# Fitting a minibinder to a Frankia methyltransferase

How can a small protein cover a hydrophobic surface, satisfy exposed backbone groups and accommodate the charges around the rim? That is the problem at this site on a class I SAM-dependent methyltransferase from Frankia. Every structure and binding outcome here comes from computation rather than experiment.

Target sequence: PRHGRLTIVGKTGSLPRLAGWFEDWPLPREPFDVVLAATAFHWIDPAVRVEKAAAALCPGGALATVATNHIAGGTERFFVEVQNCYERFDPTTPSNLRLRTADEIAEDDEDDEEIIRSGRFDEAVFLRYEWELSCTGAEYLDVLRTYSGHRALEPAARRGLLRCIADLIERDYRGSITKRYLTELRVARRRK

Starting binder, 63 residues: MEIIINIRIEDYDDEDLIEIIFKIAIEIQKKVQSYYEDGKKVEHVIILIDLRKSKTLSVKIKI

Predicted structure:
């Protein structure tokens, strides 16, 4: 699996250090109140990640892990109709591909168990929050350009796919669509 | 290139910490999900936050 990029953000007014991996950063002389890992915790070496997070925190400080998923909702018809563009330009498209609802996304509590087993944290509080993001066709195409499936297409097919999607948004959705997200937050307080 | 998120943190008690973290997490996720450049997006972020003596948190995410 690919290593992700880790960003460490300092105190107010400090430039964030563009980090190497969390495992390799020397612990600061002054501990922090929060370590927040956004789609990052599972990429850190499990032999060290909980202990290092605890060592970086003040007693009573918090380790927070965040996961965000694009889910069913928003301009839901668009996300159904866009399947036609994919079927036209990508021969590997699964039929009837659809977004999952928030309820269909299963909880994964392995992180909670690891954190509790360390003895360094109290039991995590788990929160789920749904929210929406409106974007223009141009903004949405920028999102699509990041997807590996789009990058794997032959250039002409990729251009055709993107045009098909852009035309759908302009023609039938007045140039704007809305994506719905589920954000899951786990917060564990460091024991004293 | 950097994404800069400024969050004002009002006076708070220790029992409010989880609510503050939730607010911070949601604001970061809204920004991250709305930002892309050259076919790249913010993928993995670890942020260390010092809440002492500061009413404003400035989060900088380098891409």
């Amino acid at each position: 699996p690919r290593h992700g990029r880790l960003t460490i953000v300092g105190k107010t007014g400090s430039l964030p250090r563009l980090a190497g991996w969390f495992e390799d950063w020397p612990l600061p002389r002054e501990p922090f109140d929060v370590v927040l890992a956004a789609t990052a915790f599972h990429w850190i070496d499990p032999a060290v990640r909980v202990e290092k997070a605890a060592a970086a925190l003040c007693p009573g400080g918090a380790l927070a892990t965040v996961a965000t998923n694009h889910i069913a909702g928003g301009t839901e018809r668009f996300f159904v109709e866009v399947q036609n563009c994919y079927e036209r330009f990508d021969p590997t498209t699964p039929s009837n591909l659809r977004l999952r609802t928030a309820d269909e996304i299963a909880e994964d509590d392995e992180d909670d168990e690891e954190i509790i087993r360390s003895g360094r944290f109290d039991e995590a509080v788990f929160l789920r929050y749904e929210w929406e993001l409106s974007c223009t066709g141009a903004e949405y195409l920028d999102v699509l350009r990041t997807y590996s499936g789009h990058r794997a297409l032959e250039p002409a097919a990729r251009r055709g796919l993107l045009r098909c999607i852009a035309d759908l948004i302009e023609r039938d959705y007045r140039g704007s669509i809305t994506k719905r997200y589920l954000t899951e937050l786990r917060v564990a307080r460091r024991r004293k | 290139m950097e994404i800069i998120i400024n969050i004002r943190i009002e006076d708070y008690d220790d029992e409010d910490l989880i609510e503050i973290i939730f607010k911070i997490a949601i604001e970061i996720q809204k920004k991250v999900q709305s930002y892309y450049e050259d076919g790249k997006k913010v993928e993995h972020v670890i942020i260390l936050i010092d809440l002492r003596k500061s009413k404003t948190l400035s989060v900088k995410i380098k891409i």

The binder's first helix lies across target strand residues including V125, L127, Y129 and L185. Its second strand hydrogen bonds to the target backbone at T7 and from D33 to T39. All replacements are in the binder, and each mutant is made from, and compared with, the best design so far.

## K to Q at position 30, D to T at 50, L to F at 51

Q: Is predicted binding worse or better with these replacements?

A: Worse, so they are dropped. Binder Q30 still rests on target W131, T50 removes a negative charge near target E30 and D33, and F51 adds contact with target V34. However, the binder helix loses packing against target Y129, T183 and L185. No single replacement can be blamed.

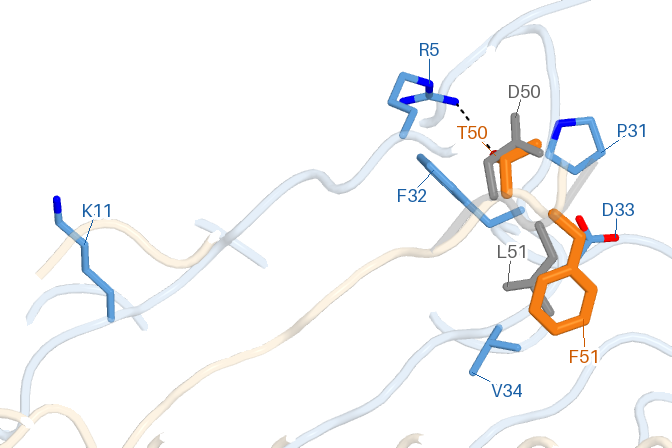
D to T at position 50 and L to F at 51 near target F32, D33 and V34, with old side chains gray, new ones orange and target residues blue. Dashes in these pictures mark polar contacts in a single prediction; only those that persist from model to model count as bonds in the text.

## I to W at position 21

Q: Would ordering this mutant give me a better predicted binder?

A: No, a far worse one. Binder I21 fits against target V34, L185 and V187, whereas the mutant has no reliable placement. Tryptophan is probably too bulky for this hydrophobic patch.

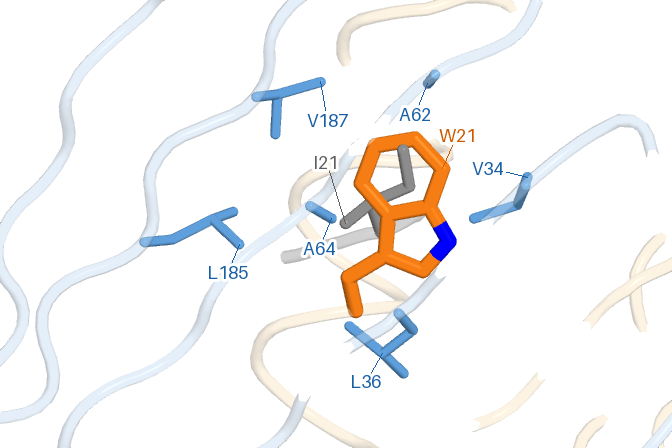
I to W at position 21 beside target V34, L185 and V187.

## Q to E at position 33

Q: Is this mutant predicted to bind more strongly than the best design so far?

A: No, about equally, so Q33 stays. Binder E33, similar in shape, keeps the packing on target T68, W131 and Y181 and adds a hydrogen bond to Y181. The cost of partly burying a charge may cancel that gain.

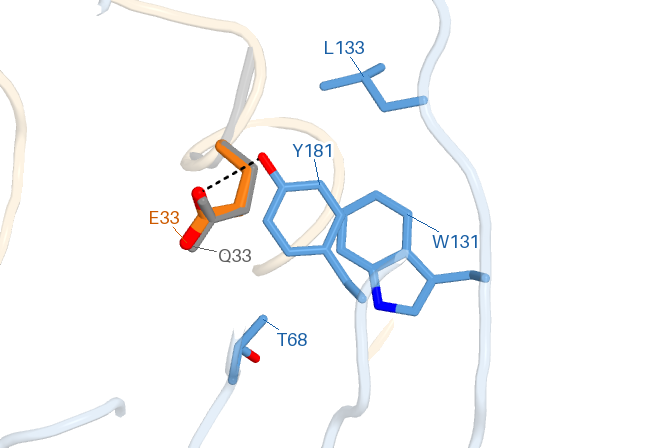
Q to E at position 33 among target T68, W131 and Y181.

## L to Q at position 51, I to F at 61

Q: Does modelled binding get worse or better with this pair?

A: Worse. Binder Q51 keeps the backbone hydrogen bond to target D33 but loses leucine's packing there, and the binder shifts. Position 61 has no lasting target contact either way, although a larger residue could disturb the binder's own fold.

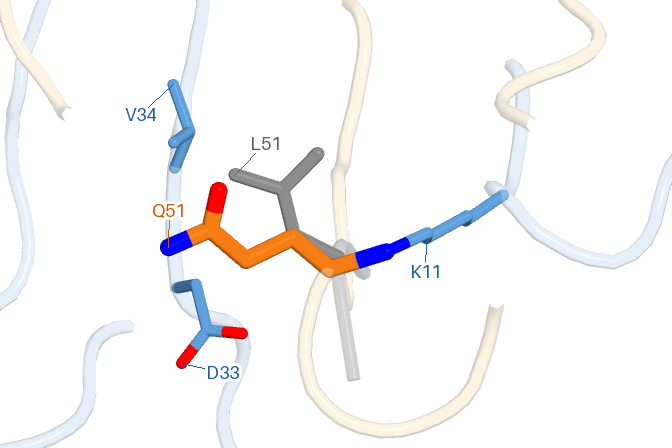
L to Q at position 51 near target K11, D33 and V34.

## F to W at position 22, I to F at 24, K to R at 62

Q: Should I expect a better binder if I order this mutant?

A: No, a worse one. Binder W22 covers target L127, Y129 and L185 as phenylalanine does, so its extra bulk reaches no new partner. Positions 24 and 62 lose faint contacts with target L36 and L18, respectively. These small changes do not clearly explain the decline.

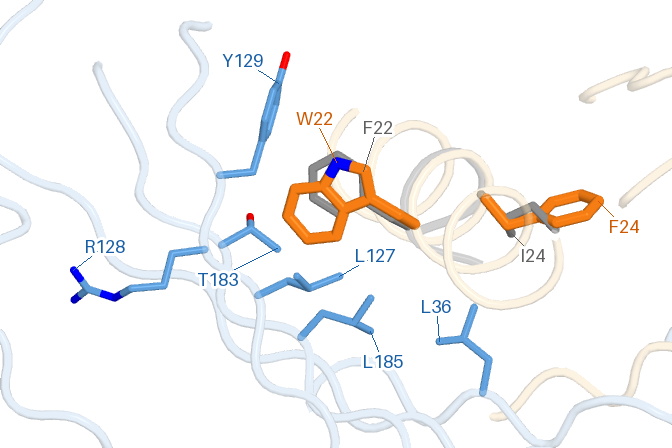
F to W at position 22 and I to F at 24 near target L36, L127, Y129 and L185.

## I to Q at position 18, I to M at 46, S to E at 54

Q: Is this mutant a stronger predicted binder than the best design so far?

A: No, far weaker, and the model cannot place it with confidence. Binder I18 normally covers target V125 and V187, a poor setting for a polar amide. Binder I46 nestles among target L6, F22 and A37, while S54 has no stable contact. This mutant alone cannot separate their effects.

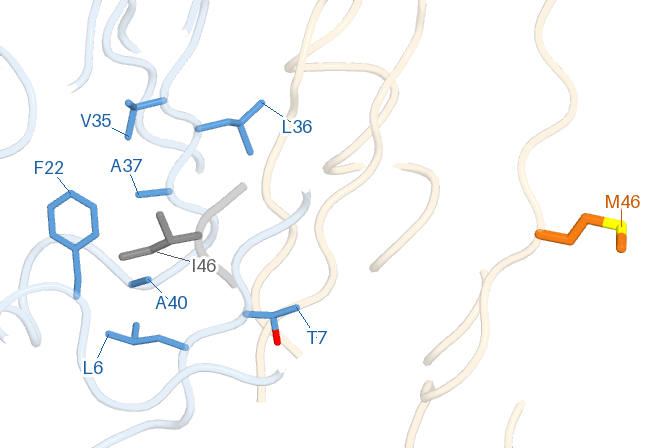
I to M at position 46, with the mutant laid onto the earlier design's pose, near target L6, F22 and A37.

## I to M at position 46

Q: Is predicted binding worse or better with this replacement alone?

A: Neither; it is about unchanged, so I46 stays. Methionine is also hydrophobic and still packs against target F22, A37, A40 and I44. The previous loss therefore probably involves the other replacements, most plausibly binder Q18.

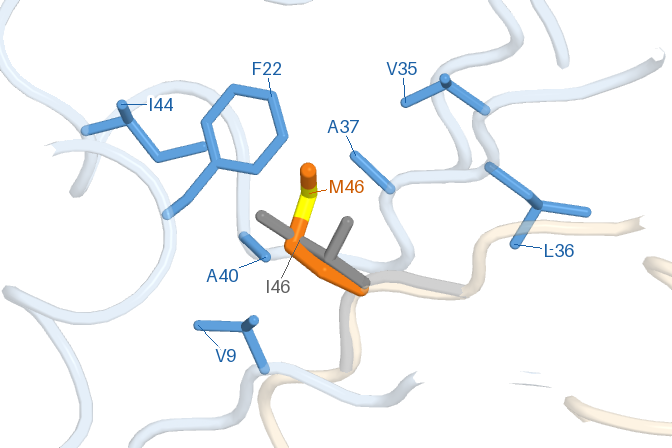
I to M at position 46 among target F22, A37, A40 and I44.

## L to Q at position 48, K to Q at 60

Q: Would ordering this pair improve my predicted binder?

A: No, it would make it far worse. Binder L48 packs on target F32 and V35, but Q48 keeps only F32 and the pose moves. Position 60 loses just a glancing contact with target T7, so a polar group at the hydrophobic position 48 is the likelier cause.

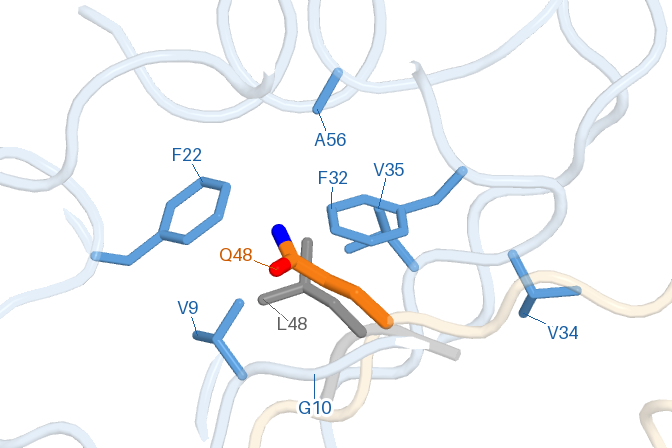
L to Q at position 48 beside target F32 and V35.

## L to I at position 17, E to Q at 43

Q: Is this mutant expected to bind more strongly than the best design so far?

A: No, about equally, and it is set aside. Binder I17 rests on target R189 as its isomer leucine does. Binder Q43 gives up a backbone hydrogen bond to target T39, while neighboring binder H44 gains packing there, perhaps compensating.

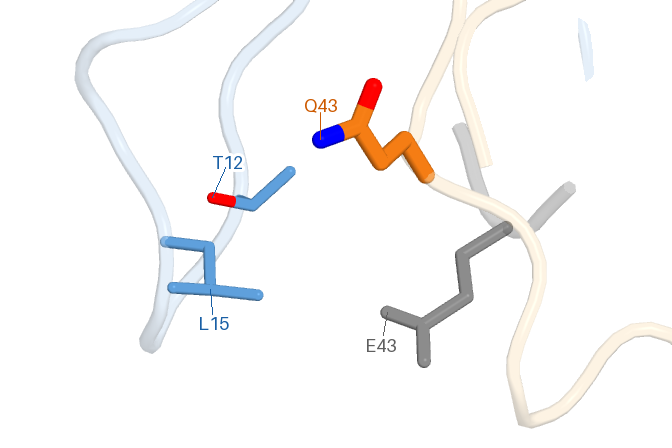
E to Q at position 43 near target T12 and L15.

## D to Q at position 14, L to Q at 17, K to Y at 60

Q: Is modelled binding worse or better with these replacements?

A: Neither, so they are not kept. Binder D14's salt bridge and L17's packing with target R189 give way to hydrogen bonds with R189 and the backbone of target G60. Binder Y60 gains packing on target V9 and R17. The exchanges appear to balance.

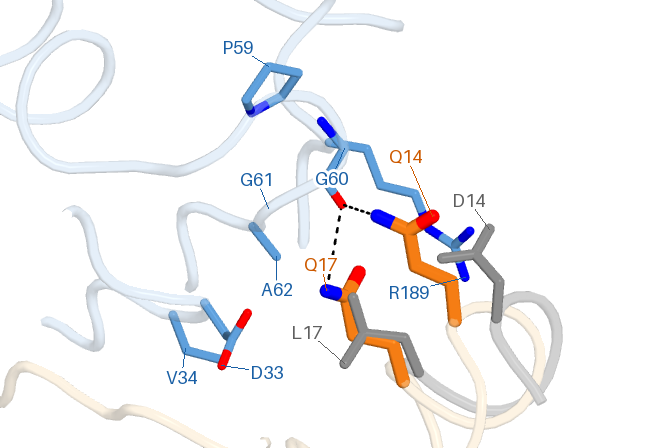
D to Q at position 14 and L to Q at 17 near target G60 and R189.

## R to A at position 52

Q: Would I be ordering a better predicted binder with this replacement?

A: No, an equivalent one, so R52 stays. Alanine gives up the binder loop's hydrogen bonds to target P31 and D33, and only grazes D33. Those contacts apparently add little overall.

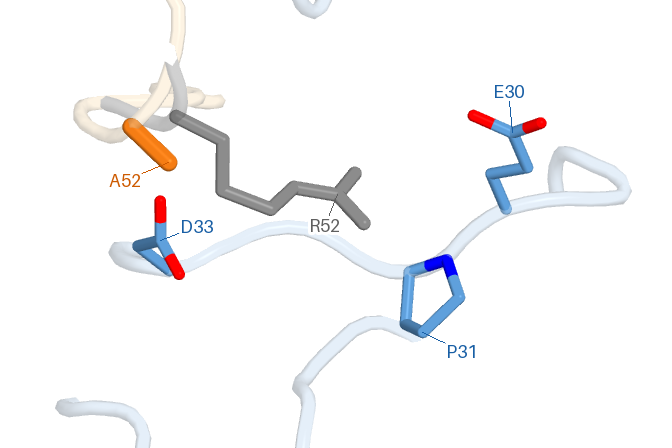
R to A at position 52 near target E30, P31 and D33.

## I to Q at position 26, H to E at 44

Q: Does the model make this mutant a stronger binder than the best design so far?

A: Yes, stronger, and both replacements are carried forward. Binder Q26 only brushes the target, whereas isoleucine packs on target Y129 and T183. Binder E44 keeps contact with target A40 and W43, and gains hydrogen bonds to target H3 and the R5 backbone. Better strand pairing may help, but neither replacement is tested alone.

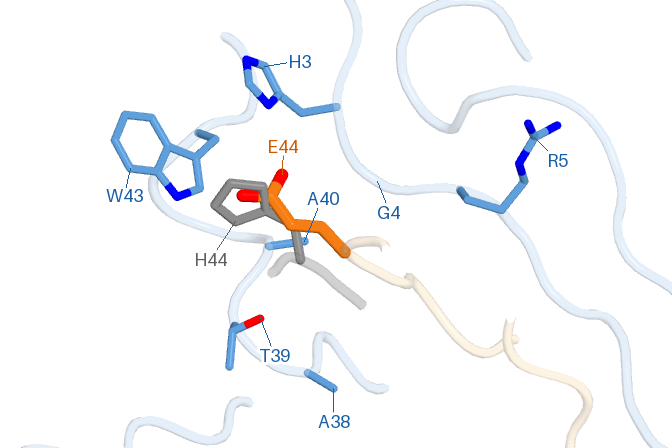
H to E at position 44 among target H3, R5, A40 and W43.

## E to Q at position 37

Q: Is predicted binding worse or better with this replacement?

A: Worse, so E37 stays. In the best design so far, binder E37 forms a salt bridge with target K179 and a hydrogen bond to Y181. The neutral amide loses both and turns to target S134, C135 and V143, suggesting that the charge matters.

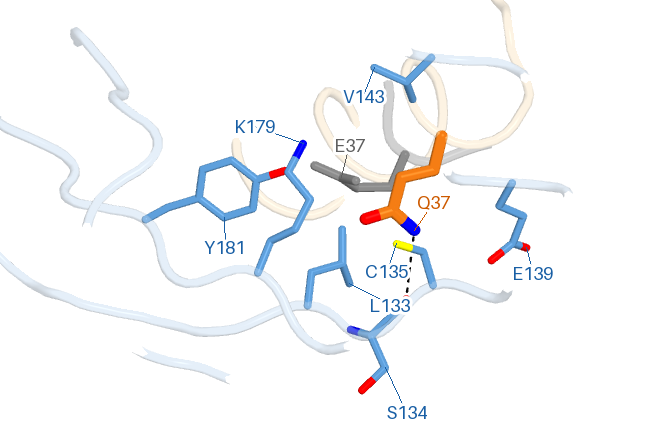
E to Q at position 37 near target S134, K179 and Y181.

## L to K at position 17, I to L at 49

Q: Can I expect a better binder from ordering this pair?

A: No, a far worse one, with no dependable pose. Binder K17 would put a positive charge beside target R189. Binder I49 packs on target V34 and pairs with the target backbone, and leucine favors strands less than isoleucine does. Either replacement could be responsible.

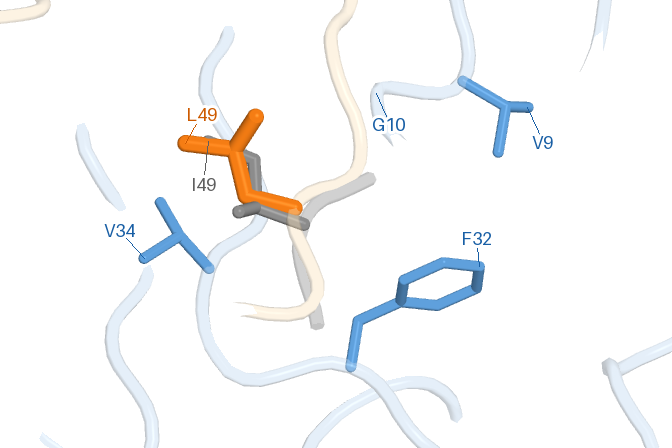
I to L at position 49 near target V9, F32 and V34.

## E to Q at position 37, D to P at 50

Q: Is this mutant a stronger computed binder than the best design so far?

A: No, far weaker, and its placement is uncertain. Binder Q37 alone does less harm, which implicates the proline. Binder D50 now pairs with the backbone of target V9 and forms a salt bridge with target K11. Proline has neither a backbone NH nor a charge to offer.

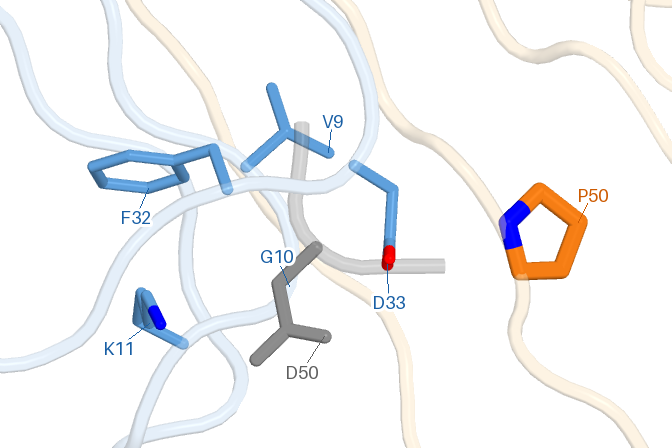
D to P at position 50, with the mutant laid onto the earlier design's pose, near target V9, K11 and D33.

## F to L at position 22, E to H at 44, V to P at 45

Q: Does predicted binding get worse or better with these replacements?

A: Better, and all are carried forward. The smaller binder L22 packs on target L127, Y129 and L185, letting go of V125, F126 and V187. Restored binder H44 keeps the backbone pairing with target R5 and hydrogen bonds to T39, so E44 is evidently not essential.

Binder P45 trades valine's contact with target T7 for packing on A38. It keeps the backbone bond to A38, presumably through its carbonyl, which may explain why proline fits here. The credit cannot be divided among the replacements.

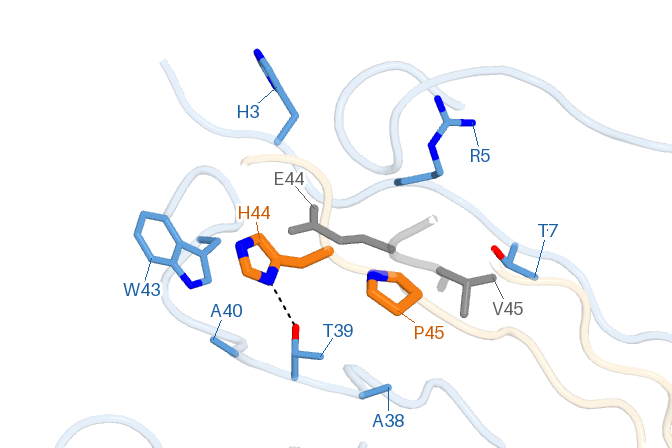
E to H at position 44 and V to P at 45 near target R5, A38, T39 and W43.

## R to E at position 52

Q: Would ordering this mutant give me a better predicted binder?

A: Yes, a better one, and E52 is kept. Binder R52 has a salt bridge with target D33 and a hydrogen bond to P31, but also sits near the positive target K11. Glutamate makes no persistent contact, while binder L51 regains packing on target V34.

Relief of repulsion is plausible. However, alanine also removes the positive charge and makes no difference in an earlier design, so the negative charge or the changed surroundings may matter.

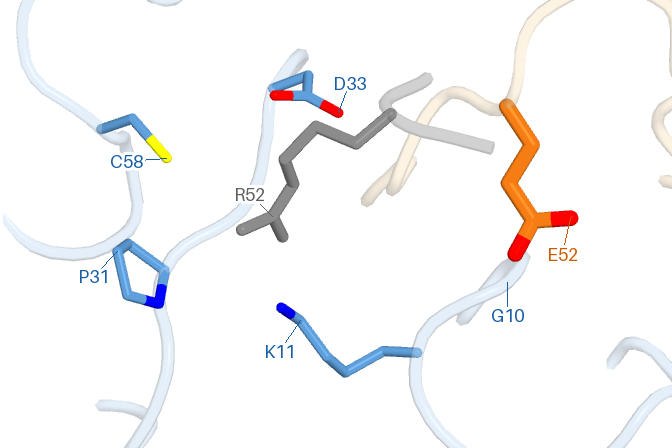
R to E at position 52 near target K11, P31 and D33.

## E to V at position 2

Q: Is this mutant predicted to bind more strongly than the best design so far?

A: No, far more weakly. Binder E2 lies against target L18, whereas V2 meets target F22 in a different pose. The hydrophobic side chain may encourage a competing, poorer arrangement.

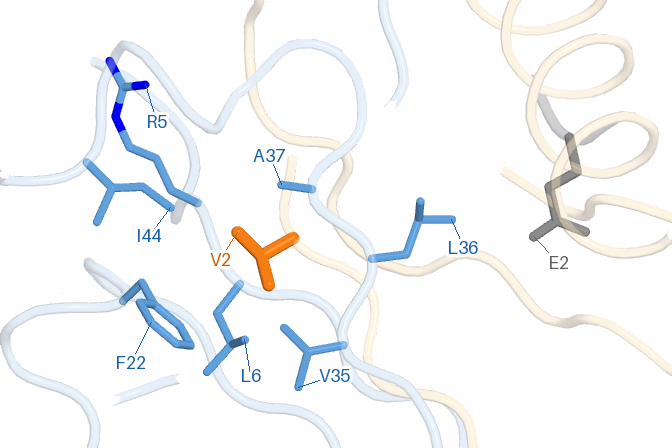
E to V at position 2, with the old binder laid onto the new pose, near target L6, F22 and A37.

## The resulting design

The best design overall carries F to L at position 22, I to Q at 26, V to P at 45 and R to E at 52, with position 44 back to histidine. It is predicted to bind far better than the start, and its interface is modelled with confidence.

Final sequence: MEIIINIRIEDYDDEDLIEIILKIAQEIQKKVQSYYEDGKKVEHPIILIDLEKSKTLSVKIKI

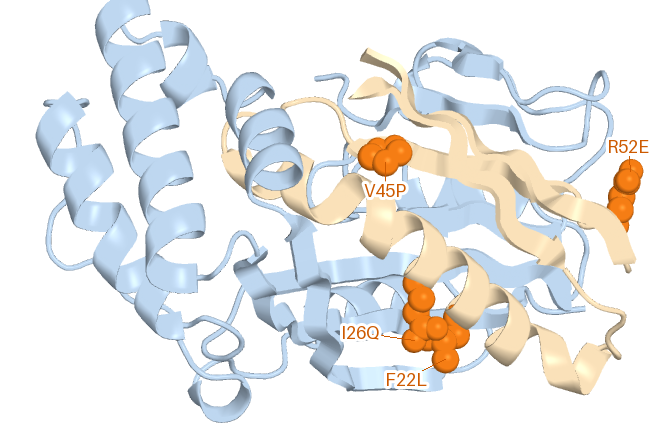
The whole final complex, with the target pale blue, the binder pale orange and side chains that differ from the start as orange spheres.

## What this target wants from a binder

Along the binder helix, the predictions favor medium-sized hydrophobic residues at 18, 21 and 22, against target V34, V125, L127, L185 and V187. Further along, they favor polar partners: binder Q29 bonding to target T68, Y129 and T183, and a negative charge at 37 for target K179.

Along the binder strand, they favor continuous backbone pairing from 44 to 50. Isoleucine or methionine suits 46, leucine suits 48, and the best design keeps isoleucine at 47 and 49. Binder D50 meets target K11, and glutamate is preferred at 52.

They argue against tryptophan at 21, valine at 2 and loss of the charge at 37. Less certainly, because these come with other replacements, they disfavor glutamine at 18 or 48, proline at 50, and lysine at 17 paired with leucine at 49.